Biochemist: Which surface does the antibody cover on this excisionase-family DNA-binding domain from Pelosinus propionicus?

Structural biologist: Mainly a helix, plus a nearby strand and residues toward the C-terminus. Structures and binding effects alike are computed, not measured.

Biochemist: The target sequence is: MPIKSPFLNVKETAEYLNIPLSRAAWAVGGIKFPAIQFGSHWRIHKEKLDEWVKENPAFLAELRAPLRGREQHGD

The starting Fv, with its heavy (HC) and light (LC) chains each numbered sequentially, is: VH: QVQLQESGAELVRPGASVKLSCKASGYTFTDYWMNWVKQRPGQGLEWIGNIFPGDGDINYNQKFKDKATLTVDKSSNTAYIQLSSPTSEDSAVYYCTRQSSRFDYWGQGTTLTVSA VL: DIQLTQSPALMSASPGEKVTMTCSASSSVEYMYWYQQKPRSSPKPWIYLTSKLASGVPARFSGSGSGTSYSLTISSMEAEDAATYYCQQRSNYTLTFGGGTKLELK

Predicted complex (target, then binder):
Amino acid sequence: MPIKSPFLNVKETAEYLNIPLSRAAWAVGGIKFPAIQFGSHWRIHKEKLDEWVKENPAFLAELRAPLRGREQHGD
Amino acid sequence: QVQLQESGAELVRPGASVKLSCKASGYTFTDYWMNWVKQRPGQGLEWIGNIFPGDGDINYNQKFKDKATLTVDKSSNTAYIQLSSPTSEDSAVYYCTRQSSRFDYWGQGTTLTVSA
Amino acid sequence: DIQLTQSPALMSASPGEKVTMTCSASSSVEYMYWYQQKPRSSPKPWIYLTSKLASGVPARFSGSGSGTSYSLTISSMEAEDAATYYCQQRSNYTLTFGGGTKLELK
């Protein structure tokens, strides 16, 4: 087995939490969310993310809720 | 070396739809929210809305919901704002800005003038 | 939507003076963000997450506050600090700016 990285990028985080990529990107800017930015790249530590999920169920539920005021545009 | 290069100044007649562009380079375009901000001469900043190029998610300031349409072209790393039925109140500088925790990189701004 | 009110709208300070400007929110917000804008230039990120300085911001700047009351402080005014400062909040995938405080060199 190759060495498995303990860090997720934004796309992997969205898949892991089962949320849209845009919402994962919105979340990584929060002070409590376990994300580190290296230049233009985000890194989210998986074990810290698991701890965060346990400690922030209301915030996670908000990330999964239907967007208020969201409009779909065919472009 | 993140860069946001906006299109050049525009002069339009009232009612003539206009589309402004913001070309992104130096980062993964599909990984960040792109925001648009309006500033009228001598006035403060107004947030118009944002779009997430990676999945097309869009949010608008209610004030601009019937005025602005945000789109992206992922193949060219370009974000667009289209202003419908412009009036003199739409004369302003329009900025695109990338969002991390904050608006960390800004375009140079596009001046739109809507002539009487 | 959350309205942000900045005070004062206009102020002056001499070199070396302490400067404090405020940003009041119509309802509680978690964090406040600040931007500096000079004439004919794009705004620059200045303070984020209430108290963290953006890259390149001099240590004489600080941010503080919680709930509905936030401030930006310059411990000792310098000429290059003359600018307009905007506060900003983010919530529910939307953002709001304050009206700005214009700081002039006296």
């Amino acid at each position: 087995m190759p060495i498995k990285s303990p860090f997720l990028n934004v796309k992997e985080t969205a898949e892991y939490l089962n949320i849209p990529l845009s919402r994962a990107a919105w979340a990584v800017g929060g002070i409590k969310f376990p994300a580190i930015q290296f230049g233009s790249h985000w890194r989210i530590h998986k074990e810290k993310l698991d701890e965060w999920v346990k400690e922030n169920p209301a915030f996670l539920a908000e990330l999964r809720a239907p967007l208020r005021g969201r409009e779909q545009h065919g472009d | 070396q993140v860069q946001l290069q906006e299109s050049g100044a525009e002069l339009v007649r009232p009612g003539a739809s206009v589309k402004l562009s913001c070309k992104a380079s130096g980062y993964t375009f599909t990984d960040y929210w792109m925001n648009w901000v309006k500033q009228r001469p001598g006035q403060g900043l107004e947030w118009i809305g944002n779009i997430f190029p990676g999945d097309g998610d869009i949010n608008y300031n209610q004030k601009f919901k019937d005025k602005a349409t945000l789109t992206v072209d992922k193949s060219s790393n370009t974000a667009y704002i289209q202003l419908s039925s412009p009036t003199s109140e739409d004369s302003a500088v329009y900025y695109c800005t990338r969002q991390s925790s904050r608006f960390d990189y800004w375009g140079q701004g596009t001046t739109l003038t809507v002539s009487a | 939507d959350i309205q942000l009110t900045q005070s004062p709208a206009l102020m002056s300070a001499s070199p070396g003076e302490k400067v404090t400007m405020t940003c009041s929110a119509s309802s509680s917000v978690e964090y406040m963000y600040w931007y500096q804008q000079k004439p004919r230039s794009s705004p620059k990120p200045w303070i984020y997450l209430t108290s963290k300085l953006a890259s390149g911001v001099p240590a004489r700047f600080s941010g503080s506050g919680s709930g509905t009351s936030y401030s930006l402080t310059i411990s000792s005014m310098e000429a290059e600090d003359a600018a307009t400062y905007y506060c900003q909040q983010r919530s529910n995938y939307t953002l709001t700016f304050g009206g700005g405080t214009k700081l002039e060199l006296k």

Residues without a chain label belong to the target. What do HC W33L, F52I, D57E and Q99E do?

Structural biologist: Together they underperform in silico. Originally, HC W33 and HC Q99 rest against W26, HC F52 covers L21, S22 and A25, and HC D57 pairs with R70. Shrinking both aromatics may loosen the fit, but no reliable pose emerges.

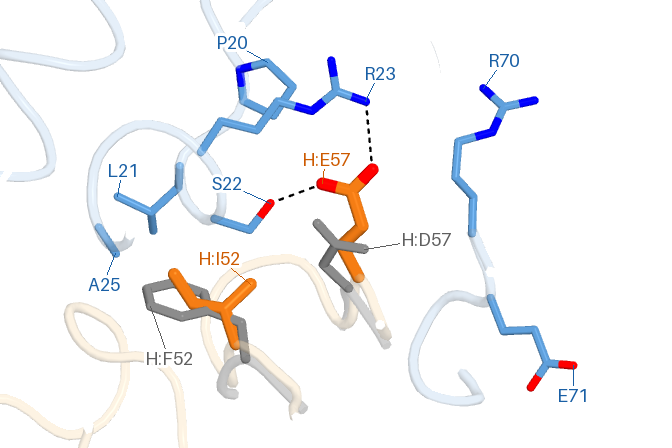
HC D57E and F52I near L21, S22 and R70, with old side chains gray, new ones orange and target residues blue. In every panel, a dashed line is a polar contact in that particular model; the description keeps to bonds found in a majority of the models.

Biochemist: And HC Y32N with D55L?

Structural biologist: This candidate scores below the baseline, its placement uncertain. HC Y32, in CDR-H1, contacts S40 and W42, while HC D55, in CDR-H2, hydrogen-bonds to S22. Leucine's side chain cannot make such bonds.

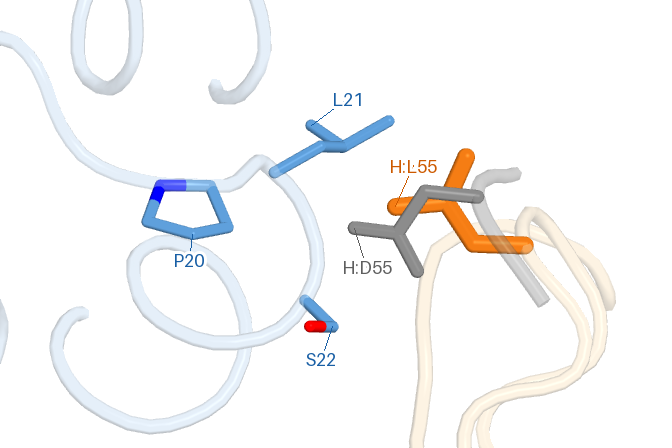
HC D55L beside P20, L21 and S22.

Biochemist: What about HC F52I, D55N and I58T with LC R90F?

Structural biologist: They are predicted to diminish binding. HC I58's contact with H73 and CDR-L3's hydrogen bond from LC R90 to the W26 backbone are also at stake. Without a dependable pose, no single mutation can be blamed.

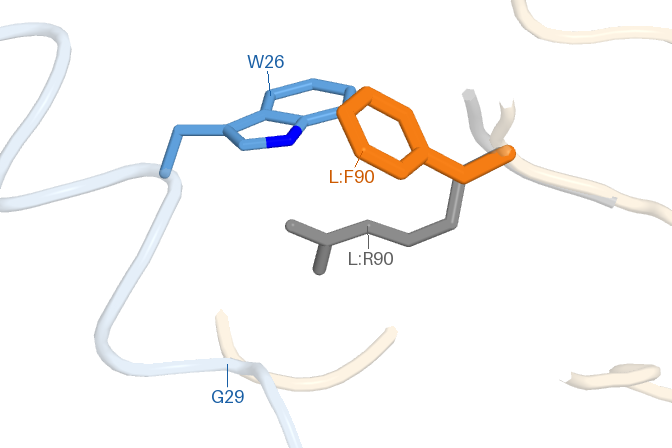
LC R90F near W26 and G29, overlaid on the baseline pose.

Biochemist: HC D57H with LC R90D and S91G?

Structural biologist: The set is predicted to be harmful. LC S91 only grazes W26, but histidine gives up the charge facing R70, and aspartate lacks arginine's reach and donor groups. That is inference, since the complex is poorly defined.

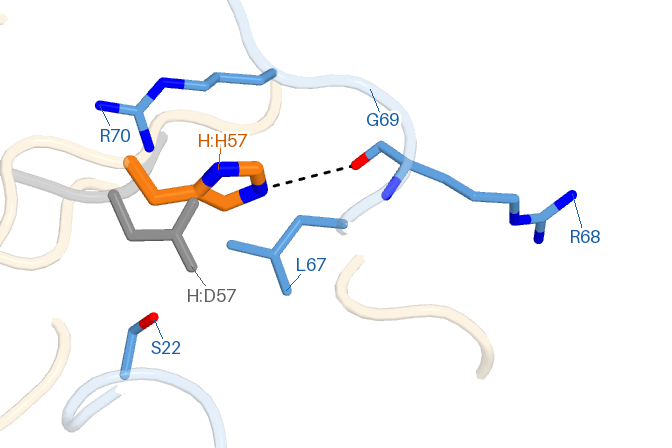
HC D57H near S22, R68 and R70.

Biochemist: HC G56M with LC N92S?

Structural biologist: The pair outperforms in silico and becomes the baseline. Methionine, in CDR-H2, brushes G69, and the CDR-L3 position trades a faint touch on E62 for one on W26. Such light contacts explain little, but the pose shifts. HC D55 and HC D57 now meet L67, HC S101 meets W42, and HC D57 pairs with R23 instead of R70.

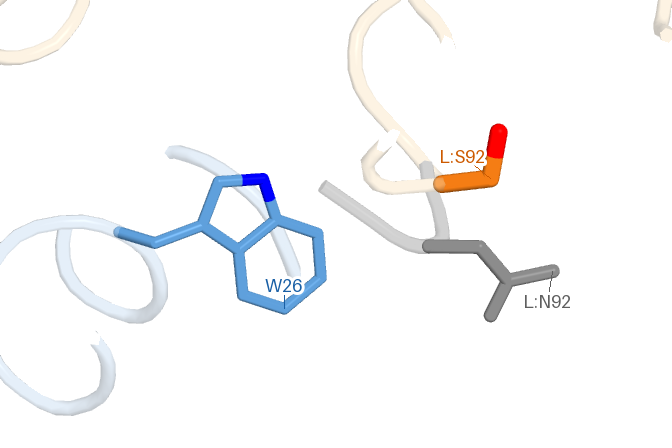
LC N92S beside W26, with the old binder overlaid on the new pose.

Biochemist: HC F52L, D55I, N59D and R102P?

Structural biologist: They score far below the baseline, with no convincing pose. The ring against L21 goes, as do the side chains hydrogen-bonding to S22 and, from CDR-H3, to Q37. Proline may also distort that loop.

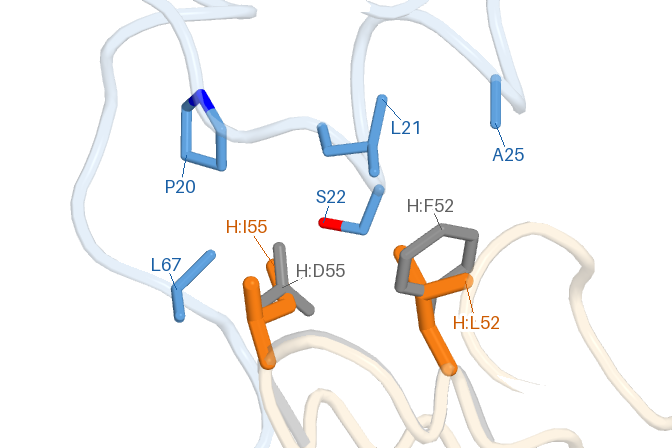
HC D55I and F52L near L21, S22 and L67, overlaid on the baseline pose.

Biochemist: HC W33Y, F52L and R102I with LC Y48R?

Structural biologist: They are predicted to diminish binding sharply. HC W33, in CDR-H1, bonds to the S22 backbone and lies against A25 and W26, which tyrosine may not reproduce. The framework residue LC Y48 scarcely reaches Q37. The new arrangement is unresolved.

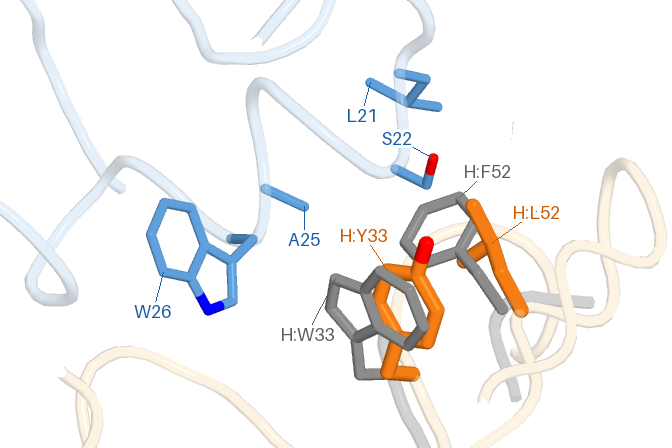
HC W33Y and F52L near S22, A25 and W26, overlaid on the baseline pose.

Biochemist: HC D57S, N59H and R102F with LC R90Y?

Structural biologist: This candidate underperforms badly in silico and has no trustworthy pose. Serine cannot keep the R23 salt bridge, and aromatics replace arginines that bond to Q37 and the W26 backbone, so lost polar anchors are a plausible cause.

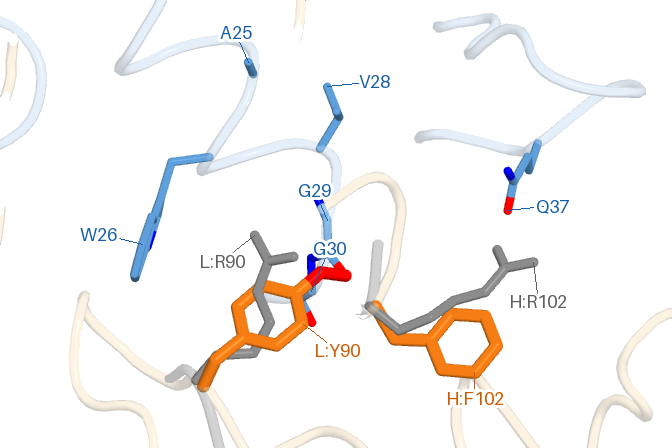
LC R90Y and HC R102F near W26, G30 and Q37.

Biochemist: HC D57E and I58Q with LC E30V?

Structural biologist: These are predicted to boost binding and are carried forward. The longer glutamate keeps S22 and R23 while adding a salt bridge to R68. HC Q58 gains a backbone-to-backbone hydrogen bond with R68, and LC V30, in CDR-L1, extends its contact from I31 to K32. Credit is shared, and HC D57E also appeared in a losing set.

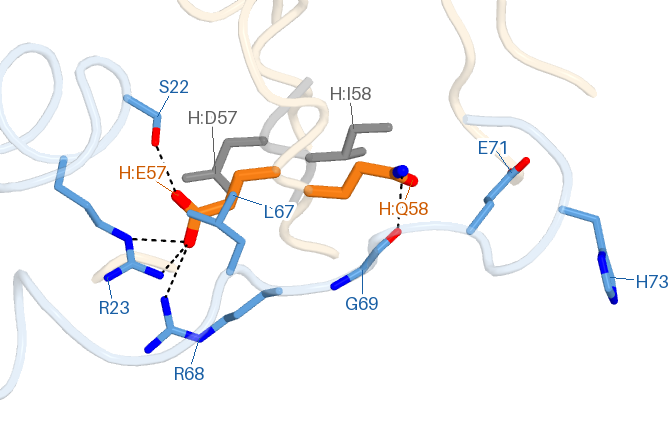
HC D57E and I58Q near S22, R23 and R68.

Biochemist: HC Y32D, D55N and N59E with LC Y48N?

Structural biologist: The combination scores above the baseline and replaces it. HC E59 turns a glancing contact with R68 into a salt bridge, a plausible contributor. HC N55 preserves the S22 hydrogen bond and L67 contact. HC Y32 has already left the interface, and neither its replacement nor LC N48 makes steady contact.

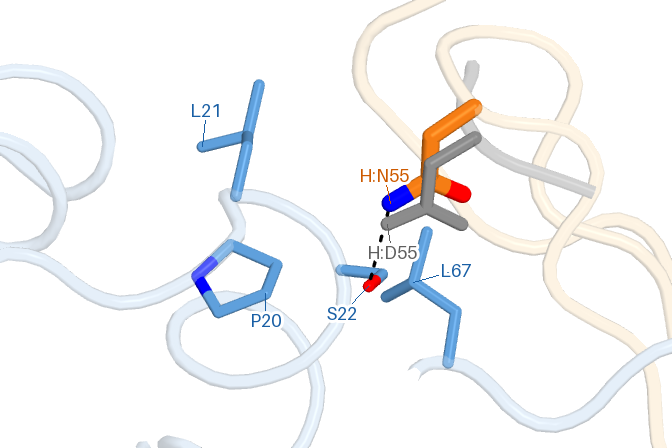
HC D55N beside S22 and L67.

Biochemist: HC E57D with LC Y31F?

Structural biologist: Together they are predicted to be harmful. Aspartate keeps both salt bridges but no longer nestles against R23 and R68, suggesting that length matters alongside charge. However, the CDR-L1 ring also loses its hydroxyl and swaps G29 for I31, so either mutation could be responsible.

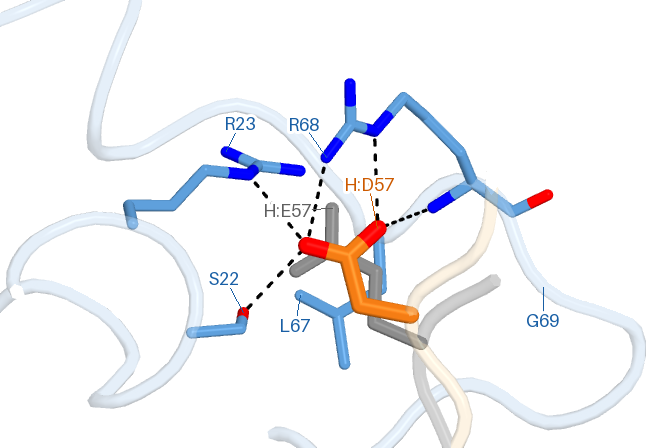
HC E57D near S22, R23 and R68.

Biochemist: HC F52D with S100D?

Structural biologist: The pair scores well below the baseline and finds no clear pose. HC F52 lies on L21 and S22, and HC S100, in CDR-H3, on A25. Burying carboxylates against this largely nonpolar patch is probably costly.

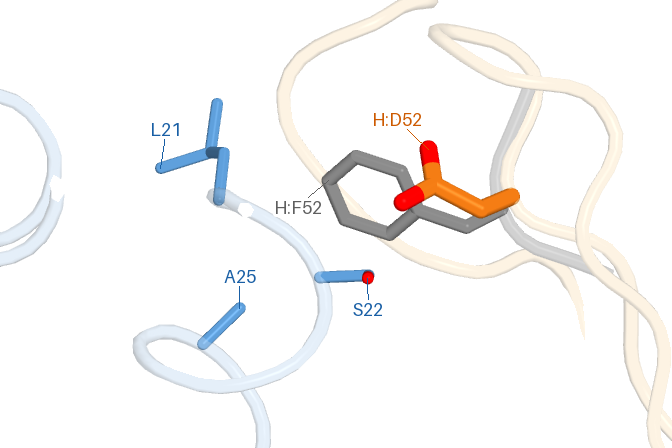
HC F52D near L21, S22 and A25, overlaid on the baseline pose.

Biochemist: LC Y33V with S92Y?

Structural biologist: They underperform by a wide margin in silico. LC Y92 gains a hydrogen bond to E62, but valine loses CDR-L1's bond to the G29 backbone. The pose shifts, and HC N55 releases S22 and L67. The new contacts apparently fail to compensate.

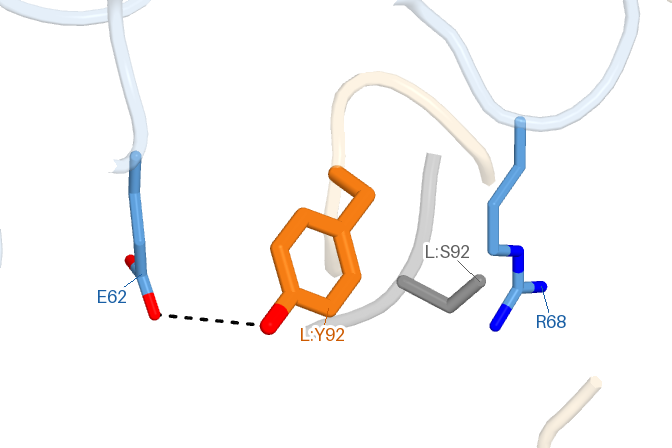
LC S92Y near E62 and R68, with the old binder overlaid on the new pose.

Biochemist: HC F52R with R102Y?

Structural biologist: They are predicted to be very harmful, leaving the pose uncertain. HC R102 now only skims S40 and W42, so suspicion falls on placing a charge against L21, though neither mutation is isolated.

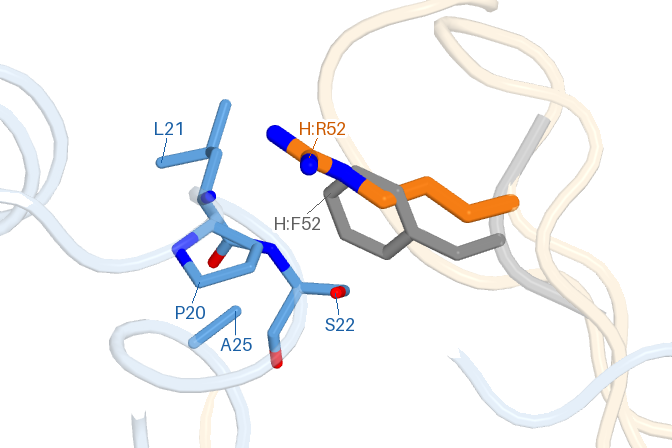
HC F52R near L21 and S22, overlaid on the baseline pose.

Biochemist: HC W33Q, S101I and R102L?

Structural biologist: This candidate scores far below the baseline, without a credible pose. Glutamine removes the ring against S22. HC S101 sits against V10 and A25 with a backbone hydrogen bond to W42, where bulky isoleucine may not fit.

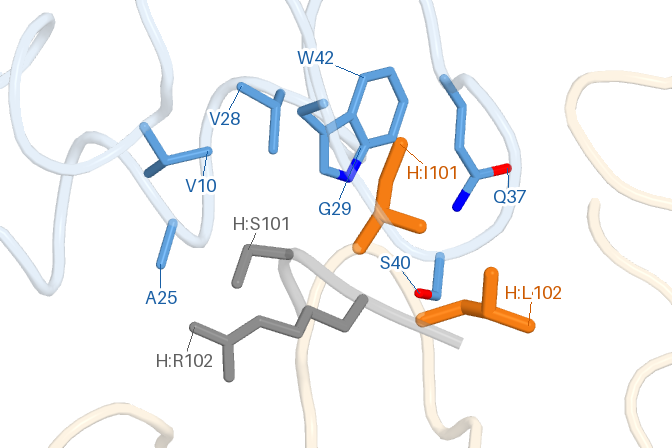
HC S101I and R102L near V10, A25 and W42, overlaid on the baseline pose.

Biochemist: Which design is best overall?

Structural biologist: The one carrying HC Y32D, D55N, G56M, D57E, I58Q and N59E with LC E30V, Y48N and N92S. It scores far above the start, with a confidently predicted interface.

Its sequence is: VH: QVQLQESGAELVRPGASVKLSCKASGYTFTDDWMNWVKQRPGQGLEWIGNIFPGNMEQEYNQKFKDKATLTVDKSSNTAYIQLSSPTSEDSAVYYCTRQSSRFDYWGQGTTLTVSA VL: DIQLTQSPALMSASPGEKVTMTCSASSSVVYMYWYQQKPRSSPKPWINLTSKLASGVPARFSGSGSGTSYSLTISSMEAEDAATYYCQQRSSYTLTFGGGTKLELK

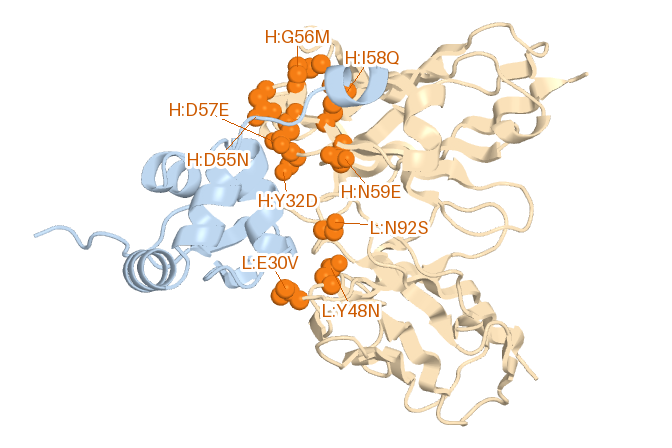
The final complex, with the target pale blue, the binder pale orange and mutated side chains as orange spheres.

Biochemist: So what does this target want?

Structural biologist: The predictions favor aromatics at HC W33 and HC F52 around L21 and S22, a hydrogen-bonding side chain at HC 55 for S22, and glutamates at HC 57 for R23 and R68 and at HC 59 for R68. They also favor small serines at HC 100 and 101 against A25, LC V30 against I31 and K32, and LC Y33 and LC R90 beside G29 and W26.

They argue against charge near L21 and A25, hydrophobic side chains at HC 55, and replacing HC W33, HC F52, HC R102 or LC R90. Because mutations always come in groups, each preference remains an inference.